# Mutating a nanobody against a helix-turn-helix protein

The target is a helix-turn-helix domain-containing protein from Bacillota.

Target sequence: MRLSEEDKKCIKILYRNGLNVKETEKLLNNDFSKDAIKKHIYRHLNEFRNEHIINISLNKNKLKKEFKNIIKNNF

Starting nanobody binder, numbered sequentially along the chain: QVQLQESGGGLVEAGGSLRLSCLGSGLISDFLQVGWFRQAPGKEREFVASIFVSSGKTNYADSVKGRFTISRDNAKNTVYLQMSSLKPEDTAVYYCAGRDLLFNKVWGQGTQVTVSS

Folding the sequences together gives this model.
């Protein structure tokens, strides 16, 4: 299944903010395999790898809290 | 900052229908998730429905399942809540809310829905 331009935009933003492939797949909640997301990151988003790694560290607690709230539909 | 504005509230008889609209000052496609919440006088705000913008997947509170439908129209930059088989218990201020891709949350001002018996 082919990633839409909207999907690619979302993957890029989420990746830059420190989300991993599993978290991204779950938040987009679509029929794509994790492999499609992983390949897109590997092929097209390498320039953001350092930002991604930094933001894992900086955003760890925020991402953990927000992921739970999103799954529970808690705004 | 993107703002959300609800419209379409009003007075309706029990068993009737009403469609609420949620319009963004920016693109709805910039949200991860959009939802509808409601608050009746003296009660806590409660979840009604949500839609994941990218996939179109929806979620509903049990109390509205089968009666309400959340949907999105990209061309009109709008999220809708179609309400059917309305009951007096559905009387509340209805709020549209969005969570963007940076996890920031935005709330609309609310629109009153009143269902008379």
């Amino acid at each position: 299944m082919r990633l839409s331009e909207e999907d690619k935009k979302c993957i890029k933003i989420l990746y830059r903010n420190g989300l991993n492939v599993k978290e991204t797949e779950k938040l987009l909640n679509n029929d794509f395999s994790k492999d499609a997301i992983k390949k897109h990151i590997y092929r097209h988003l390498n320039e953001f790898r350092n930002e991604h790694i930094i933001n894992i560290s900086l955003n760890k607690n925020k991402l953990k809290k927000e992921f739970k709230n999103i799954i529970k539909n808690n705004f | 900052q993107v703002q959300l504005q609800e419209s379409g509230g009003g007075l309706v008889e029990a068993g009737g229908s009403l469609r609420l609209s949620c319009l963004g000052s920016g693109l709805i496609s910039d949200f991860l998730q959009v939802g509808w919440f409601r608050q009746a006088p003296g009660k806590e705000r409660e979840f009604v429905a949500s839609i994941f913008v990218s996939s179109g997947k929806t979620n509903y509170a049990d109390s509205v399942k089968g009666r309400f439908t959340i949907s999105r129209d990209n061309a009109k930059n709008t999220v809708y809540l179609q309400m059917s088989s309305l009951k007096p218990e559905d009387t509340a201020v209805y709020y549209c809310a969005g969570r963007d891709l940076l996890f920031n949350k935005v709330w609309g001002q609310g629109t009153q829905v009143t269902v008379s018996s």

All structures and outcomes described here are computed predictions, and none comes from an experiment.

1. Binder Lys57 rests against target Asn29. Relative to the parent sequence, meaning the best design so far, would K57I be expected to raise or lower binding? Lower it, most likely. The variant has no reliably predicted position on the target, so its contacts are unknown. A branched hydrocarbon may be a poor neighbour for the polar asparagine.

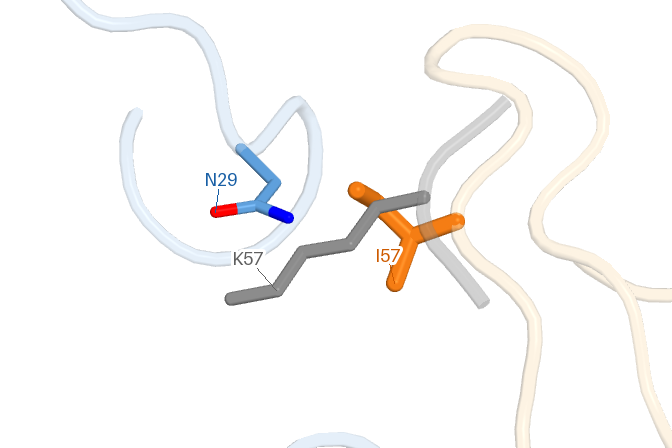
K57I is shown beside target Asn29, with the old side chain gray, the new one orange and the target residue blue. Each close-up shows one of several predicted models, with close polar atoms joined by dashes; the discussion ignores those that don't recur across predictions.

2. Binder Gln33 hydrogen-bonds to target Asn73 and lies against Phe75. Is Q33K cause for worry about binding? No, it is predicted to leave binding about the same, and the parent sequence stays. Lys33 keeps both contacts and adds a hydrogen bond to the target's Ile70 backbone. Losses elsewhere, including the salt bridge from binder Lys105 to target Glu66, may offset that addition.

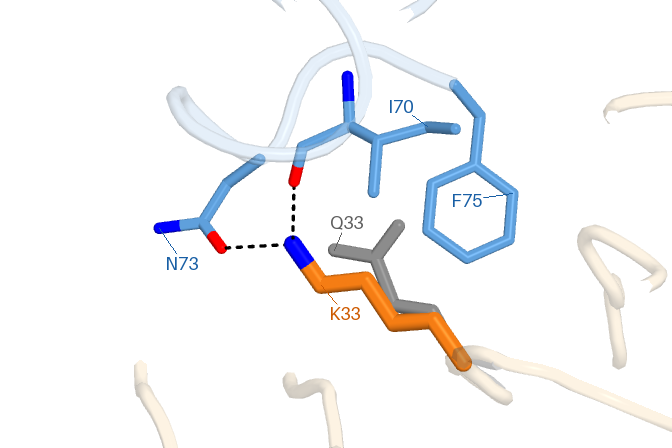
Q33K is shown with target Ile70, Asn73 and Phe75.

3. Binder Leu32 contacts target Leu27 and Ile70, while binder Ser55 hydrogen-bonds to the target's Leu28 backbone and touches Asn29. With L32Q and S55E, does predicted binding drop? Yes, it drops sharply, and no dependable complex emerges. Putting an amide against hydrophobic residues, or a charge near the backbone, could each be costly.

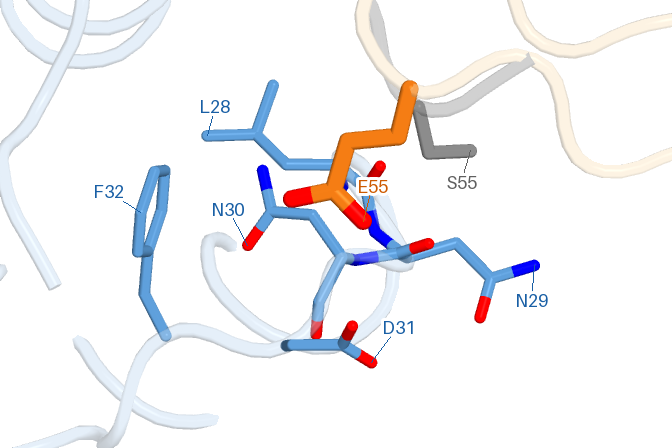
S55E is overlaid on the earlier design's pose, near target Leu28, Asn29 and Asn30.

4. Binder Asp30 forms a salt bridge with target Lys9, and binder Leu102 only grazes target Ile13, Asn17 and Lys62. Should a variant with D30S and L102S bind better or worse than the parent sequence? Worse; predicted binding falls. Its placement is uncertain. Serine cannot preserve the salt bridge, a plausible cause, though the two mutations are not separated.

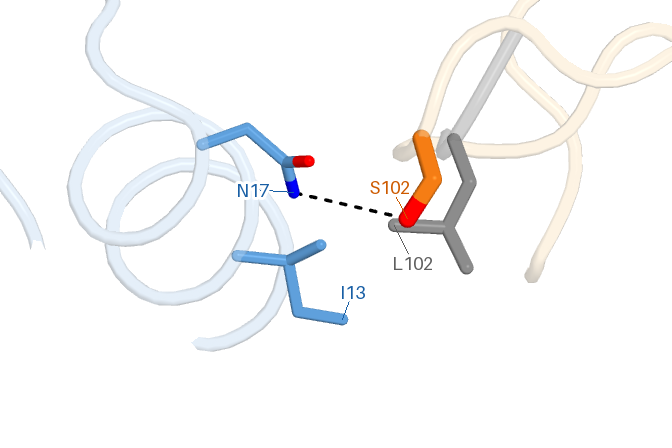
L102S is shown with target Ile13 and Asn17.

5. Binder Phe52 lies against target Leu27 and Ile70. Binder Phe103 touches both too, along with target Leu14, Leu19, Lys62, Leu63 and Glu66. What is the predicted effect of F52S with F103D on binding? Strongly negative. No trustworthy arrangement is found. Both mutations remove hydrophobic surface, and burying aspartate among leucines would probably cost it its surrounding water for little return.

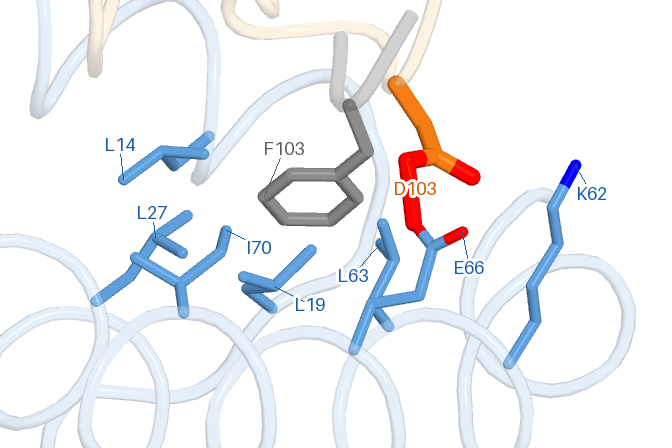
F103D is shown among target Leu14, Leu19, Leu27, Leu63 and Ile70.

6. Say we put D30I and K57A into the binder, replacing its salt bridge partner for target Lys9 and a residue touching target Asn29. Gain, loss or no real change in predicted binding? Loss. The new contacts cannot be assigned reliably. The result fits steps 1 and 4 in suggesting that one or both charged side chains are useful.

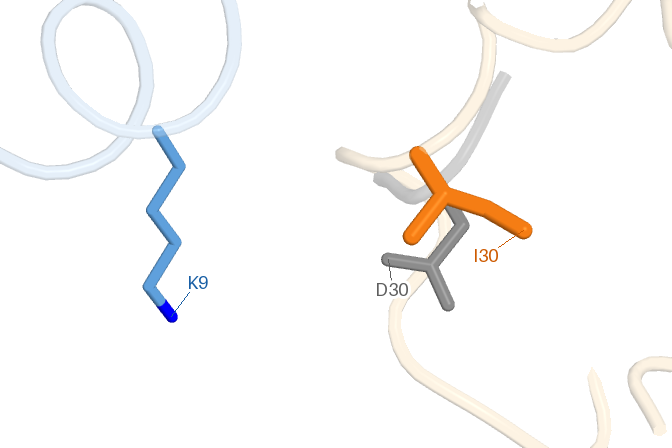
D30I is shown with target Lys9.

7. Binder Gln33 contacts target Asn73 and Phe75, and binder Ser54 hydrogen-bonds to target Asp7. Would Q33K with S54R be expected to raise or lower binding? Raise it, most likely, and this variant becomes the parent sequence. Arg54 forms salt bridges with target Glu6 and Asp7, hydrogen-bonds to Ser4 and leans on Cys10 and Leu28. Lys33 bonds to the target's Ile70 backbone and still touches Phe75, although several binder contacts with Asn73 disappear. Since Q33K alone is neutral, the gain probably comes from arginine meeting the acidic patch, at least with Lys33 present.

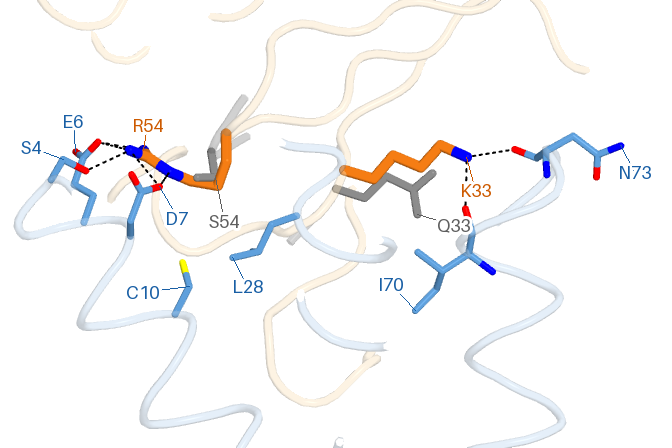
S54R and Q33K are shown with target Ser4, Glu6, Asp7, Ile70 and Asn73.

8. Binder Lys33 bonds to the target's Ile70 backbone and touches Phe75, while binder Leu101 rests on target Cys10 and Ile13. Should K33N with L101I be a concern? Yes, binding is predicted to worsen. Asn33 keeps only the Phe75 contact, while Ile101 retains both neighbours and adds target Leu14. Asparagine may be too short to reach the backbone, or isoleucine's branching may shift the fit, as binder Phe52 also leaves target Leu27.

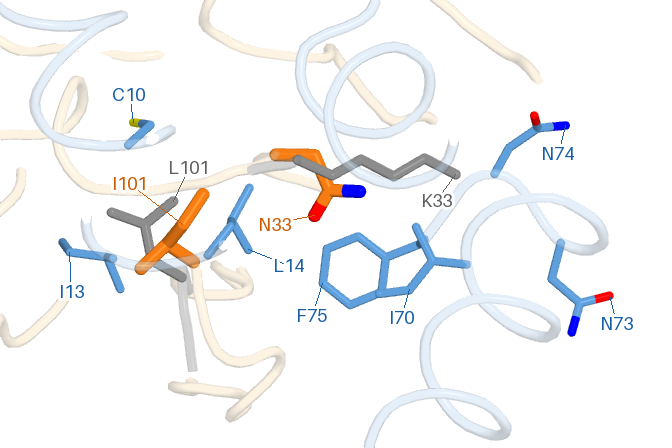
K33N and L101I are shown with target Cys10, Ile13, Leu14, Ile70 and Phe75.

9. Binder Phe52 now touches target Leu27 and Asn29, and binder Ser55 sits against Asn29 and bonds to its backbone. Judge F52Y with S55F: does modelled binding drop? Yes, it drops. Tyr52 merely brushes target Ile70, and Phe55 lies on target Leu28 and Asn29 without the hydrogen bond. The larger side chains may fit this loop's space poorly, but their separate effects are unknown.

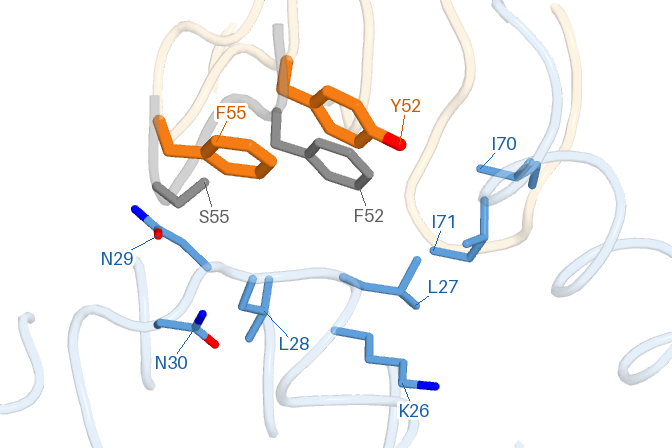
S55F and F52Y are shown with target Leu27, Leu28, Asn29 and Ile70.

10. Binder Phe103 nestles among target Leu14, Leu19, Leu27, Leu63, Glu66 and Ile70. Is the F103L variant expected to bind better or worse? Better; predicted binding improves, and F103L joins the parent sequence. Leu103 keeps only Leu63, Glu66 and Ile70 as neighbours, while binder Asn104 gains a hydrogen bond to target Lys62 and binder Ser50 reaches target Phe75. A smaller side chain that is still hydrophobic, unlike the aspartate of step 5, may let the loop settle more comfortably.

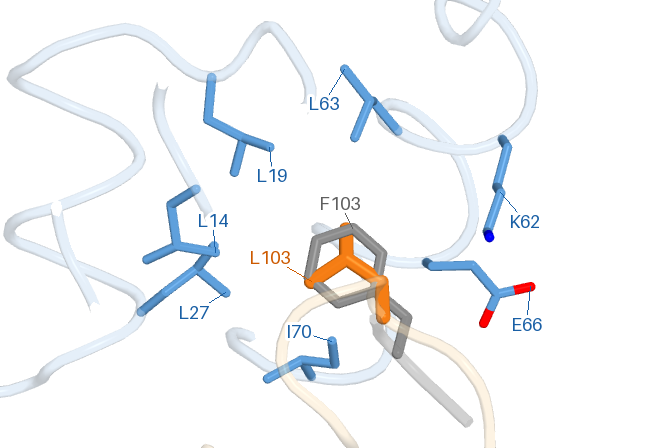
F103L is shown among target Leu14, Leu19, Leu27, Leu63, Glu66 and Ile70.

11. Binder Asn59 hydrogen-bonds to target Asn74, and binder Ala97 touches target Phe75. What is the computed effect of N59L with A97M on binding? Negative. Leu59 only skims target Asn73, and Met97 stays against Phe75. The lost hydrogen bond may matter, or methionine may crowd a space that alanine fills adequately.

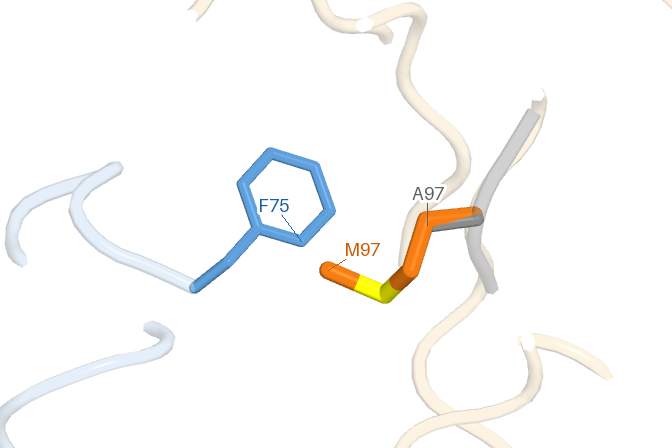
A97M is shown with target Phe75.

12. Binder Arg99 forms a salt bridge with target Glu66 and lies along Ile70 and Phe75, while binder Leu102 has a backbone hydrogen bond to target Lys62. Say we introduce R99Y and L102D: gain, loss or no real change? A large predicted gain in binding, and both enter the parent sequence. Tyr99 hydrogen-bonds to Glu66 and presses against the same neighbours as arginine. Asp102 keeps the backbone bond and adds a hydrogen bond to target Asn17. Tyrosine's ring and hydroxyl plausibly suit this partly hydrophobic, partly charged surface, and aspartate its polar edge, but neither can be credited alone.

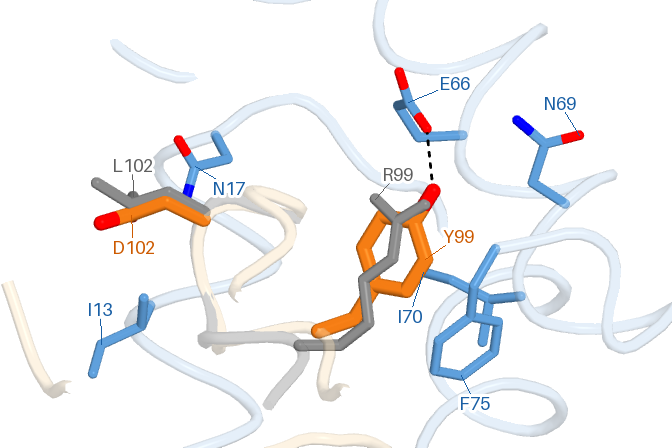
R99Y and L102D are shown with target Asn17, Glu66, Ile70 and Phe75.

13. Binder Gly98 scarcely reaches target Phe75, and binder Asp102 bonds to target Asn17 and Lys62. Would G98L with D102S be expected to raise or lower binding? Lower it, most likely. Leu98 remains only marginally in contact and Ser102 keeps both bonds, so these contacts do not explain the result. Elsewhere, binder Lys33 and Ser50 lose their hydrogen bonds to target Asn73, which may contribute.

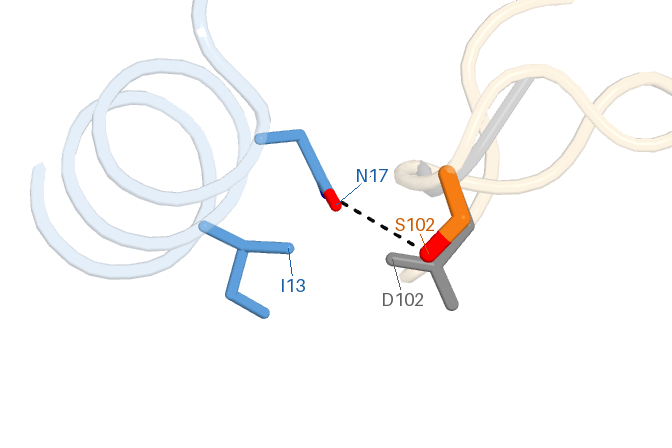
D102S is shown with target Ile13 and Asn17.

14. Binder Lys33 now bonds to target Asn73 and the Ile70 backbone and rests on Phe75, which binder Gly98 just grazes. Is there reason to worry about K33T with G98D? Yes, binding is predicted to worsen greatly. The complex cannot be modelled with confidence. Threonine lacks lysine's reach, and aspartate may bring unwelcome bulk and charge near the target's aromatic ring.

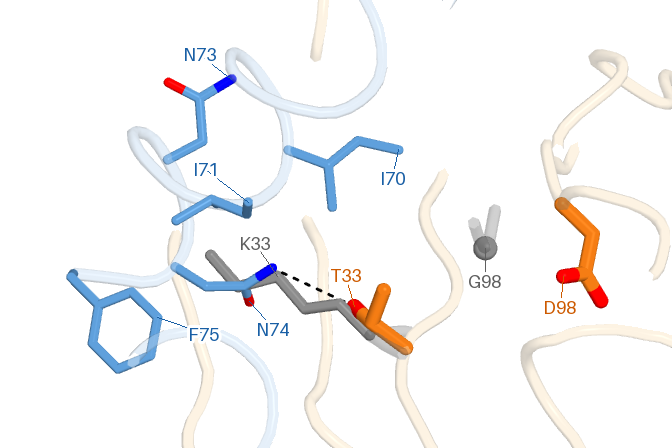
K33T and G98D are shown with target Ile70, Asn73 and Phe75.

15. Binder Tyr99 engages target Glu66, Ile70 and Phe75, and binder Asp102 bonds to target Asn17 and Lys62. With Y99K and D102E, does predicted binding drop? Yes, steeply. Lys99 makes a salt bridge to Glu66 and still touches Ile70 and Phe75, while Glu102 keeps only the Asn17 bond. Binder Leu101 also loses its backbone bond to Asn17. Together with step 12, this suggests that a ring at 99, a short acid at 102, or both matter more than pairing charges with Glu66.

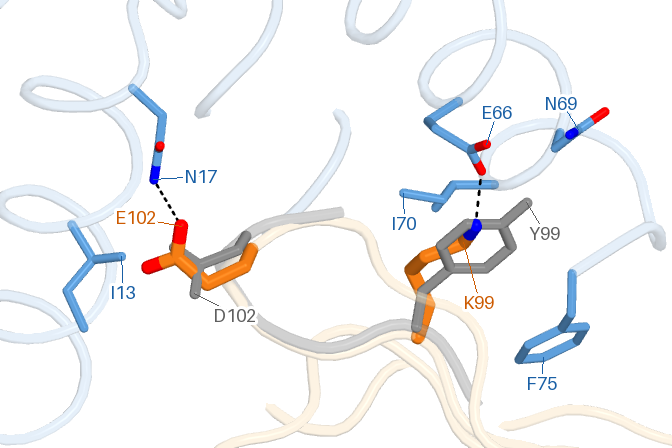
Y99K and D102E are shown with target Asn17, Glu66, Ile70 and Phe75.

16. Binder Arg54 engages target Ser4, Glu6, Asp7 and Cys10, while binder Leu101 touches target Cys10 and Ile13 and has a backbone bond to Asn17. Should R54S with L101T bind better or worse than the parent sequence? Much worse, by prediction. Ser54 offers only a hydrogen bond to Asp7, and Thr101 touches only Ile13. Losing the salt bridges probably hurts, in line with step 7, though reduced contact at 101 may share the blame.

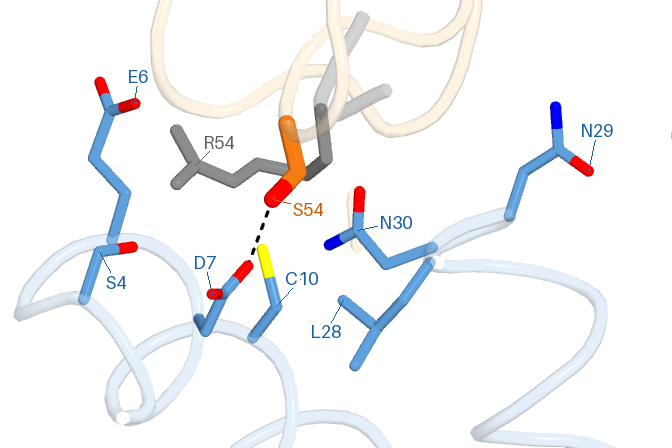
R54S is shown with target Ser4, Glu6, Asp7 and Cys10.

17. Binder Leu32 sits against target Leu14 and Leu27, and binder Ser55 against target Asn29. What is the expected effect of L32F with S55T on binding? Strongly negative. Phe32 keeps both leucine contacts, but Thr55 only brushes target Leu28, Asn29 and Asn30. Binder Phe52, Arg54 and Leu101 lose contacts with target Leu27, Ser4 and Asn17, respectively, so added bulk may be displacing neighbouring loops.

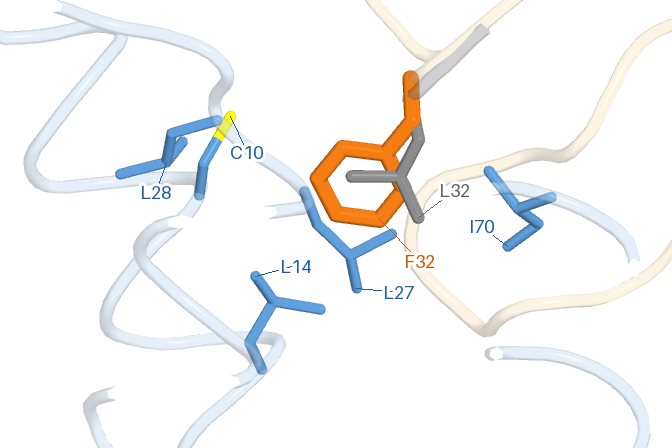
L32F is shown with target Cys10, Leu14, Leu27, Leu28 and Ile70.

18. Binder Gly35 lies at the fringe of target Phe75, and binder Ser55 touches target Asn29. Say we make G35D and S55G: gain, loss or no real change? A large predicted loss of binding, with no reliable placement on the target. Aspartate may put a charge where there is little room or water, and glycine at 55 may loosen its loop.

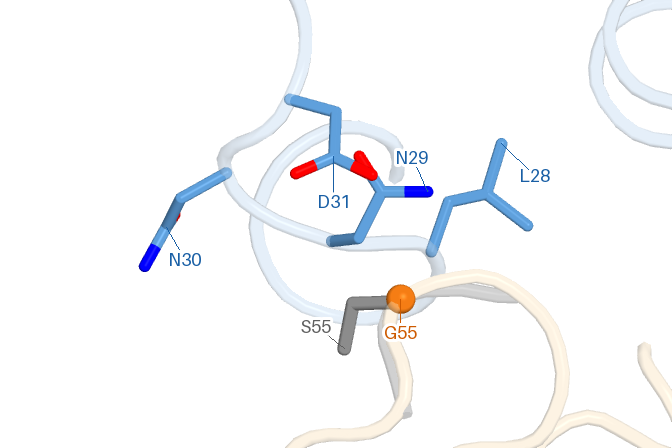
S55G is overlaid on the earlier design's pose, near target Leu28, Asn29 and Asn30.

The best design overall comes from step 12 and carries Q33K, S54R, R99Y, L102D and F103L. It is predicted to bind far better than the starting nanobody, and its interface is modelled with confidence.

Final sequence: QVQLQESGGGLVEAGGSLRLSCLGSGLISDFLKVGWFRQAPGKEREFVASIFVRSGKTNYADSVKGRFTISRDNAKNTVYLQMSSLKPEDTAVYYCAGYDLDLNKVWGQGTQVTVSS

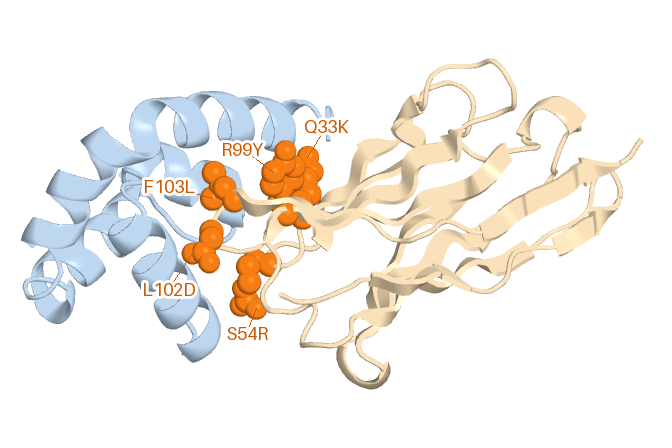
The whole final complex is shown with the target pale blue, the binder pale orange and the side chains that differ from the start as orange spheres.

Against this target, the predictions favor a hydrophobic centre bordered by well-placed polar groups. Binder Leu32, Phe52, Leu101 and Leu103 cover the target surface formed by Cys10, Ile13, Leu14, Leu19, Leu27, Leu63 and Ile70. Fit seems to count for more than size here, since leucine outperforms phenylalanine at 103. Target Phe75 is surrounded by binder Lys33, Phe37, Ala97, Tyr99 and Trp107.

Around that centre, the predictions favor arginine at binder position 54, facing target Glu6 and Asp7, and a long polar side chain at 33, where glutamine and lysine perform alike in the starting design. Binder Tyr99 and Asp102 are favored as a pair, hydrogen-bonding to target Glu66 and Asn17. Binder Lys57 appears worth keeping, as does, less certainly, Asp30 opposite target Lys9.

The predictions discourage polar replacements in the binder's hydrophobic centre, shorter side chains at 33 and 54, and extra bulk or charge at Gly35, Ala97 and Gly98. Every variant that replaces binder Ser55 also fares worse. These cautions rest mostly on paired mutations, so they are firmer for the combinations than for any single position.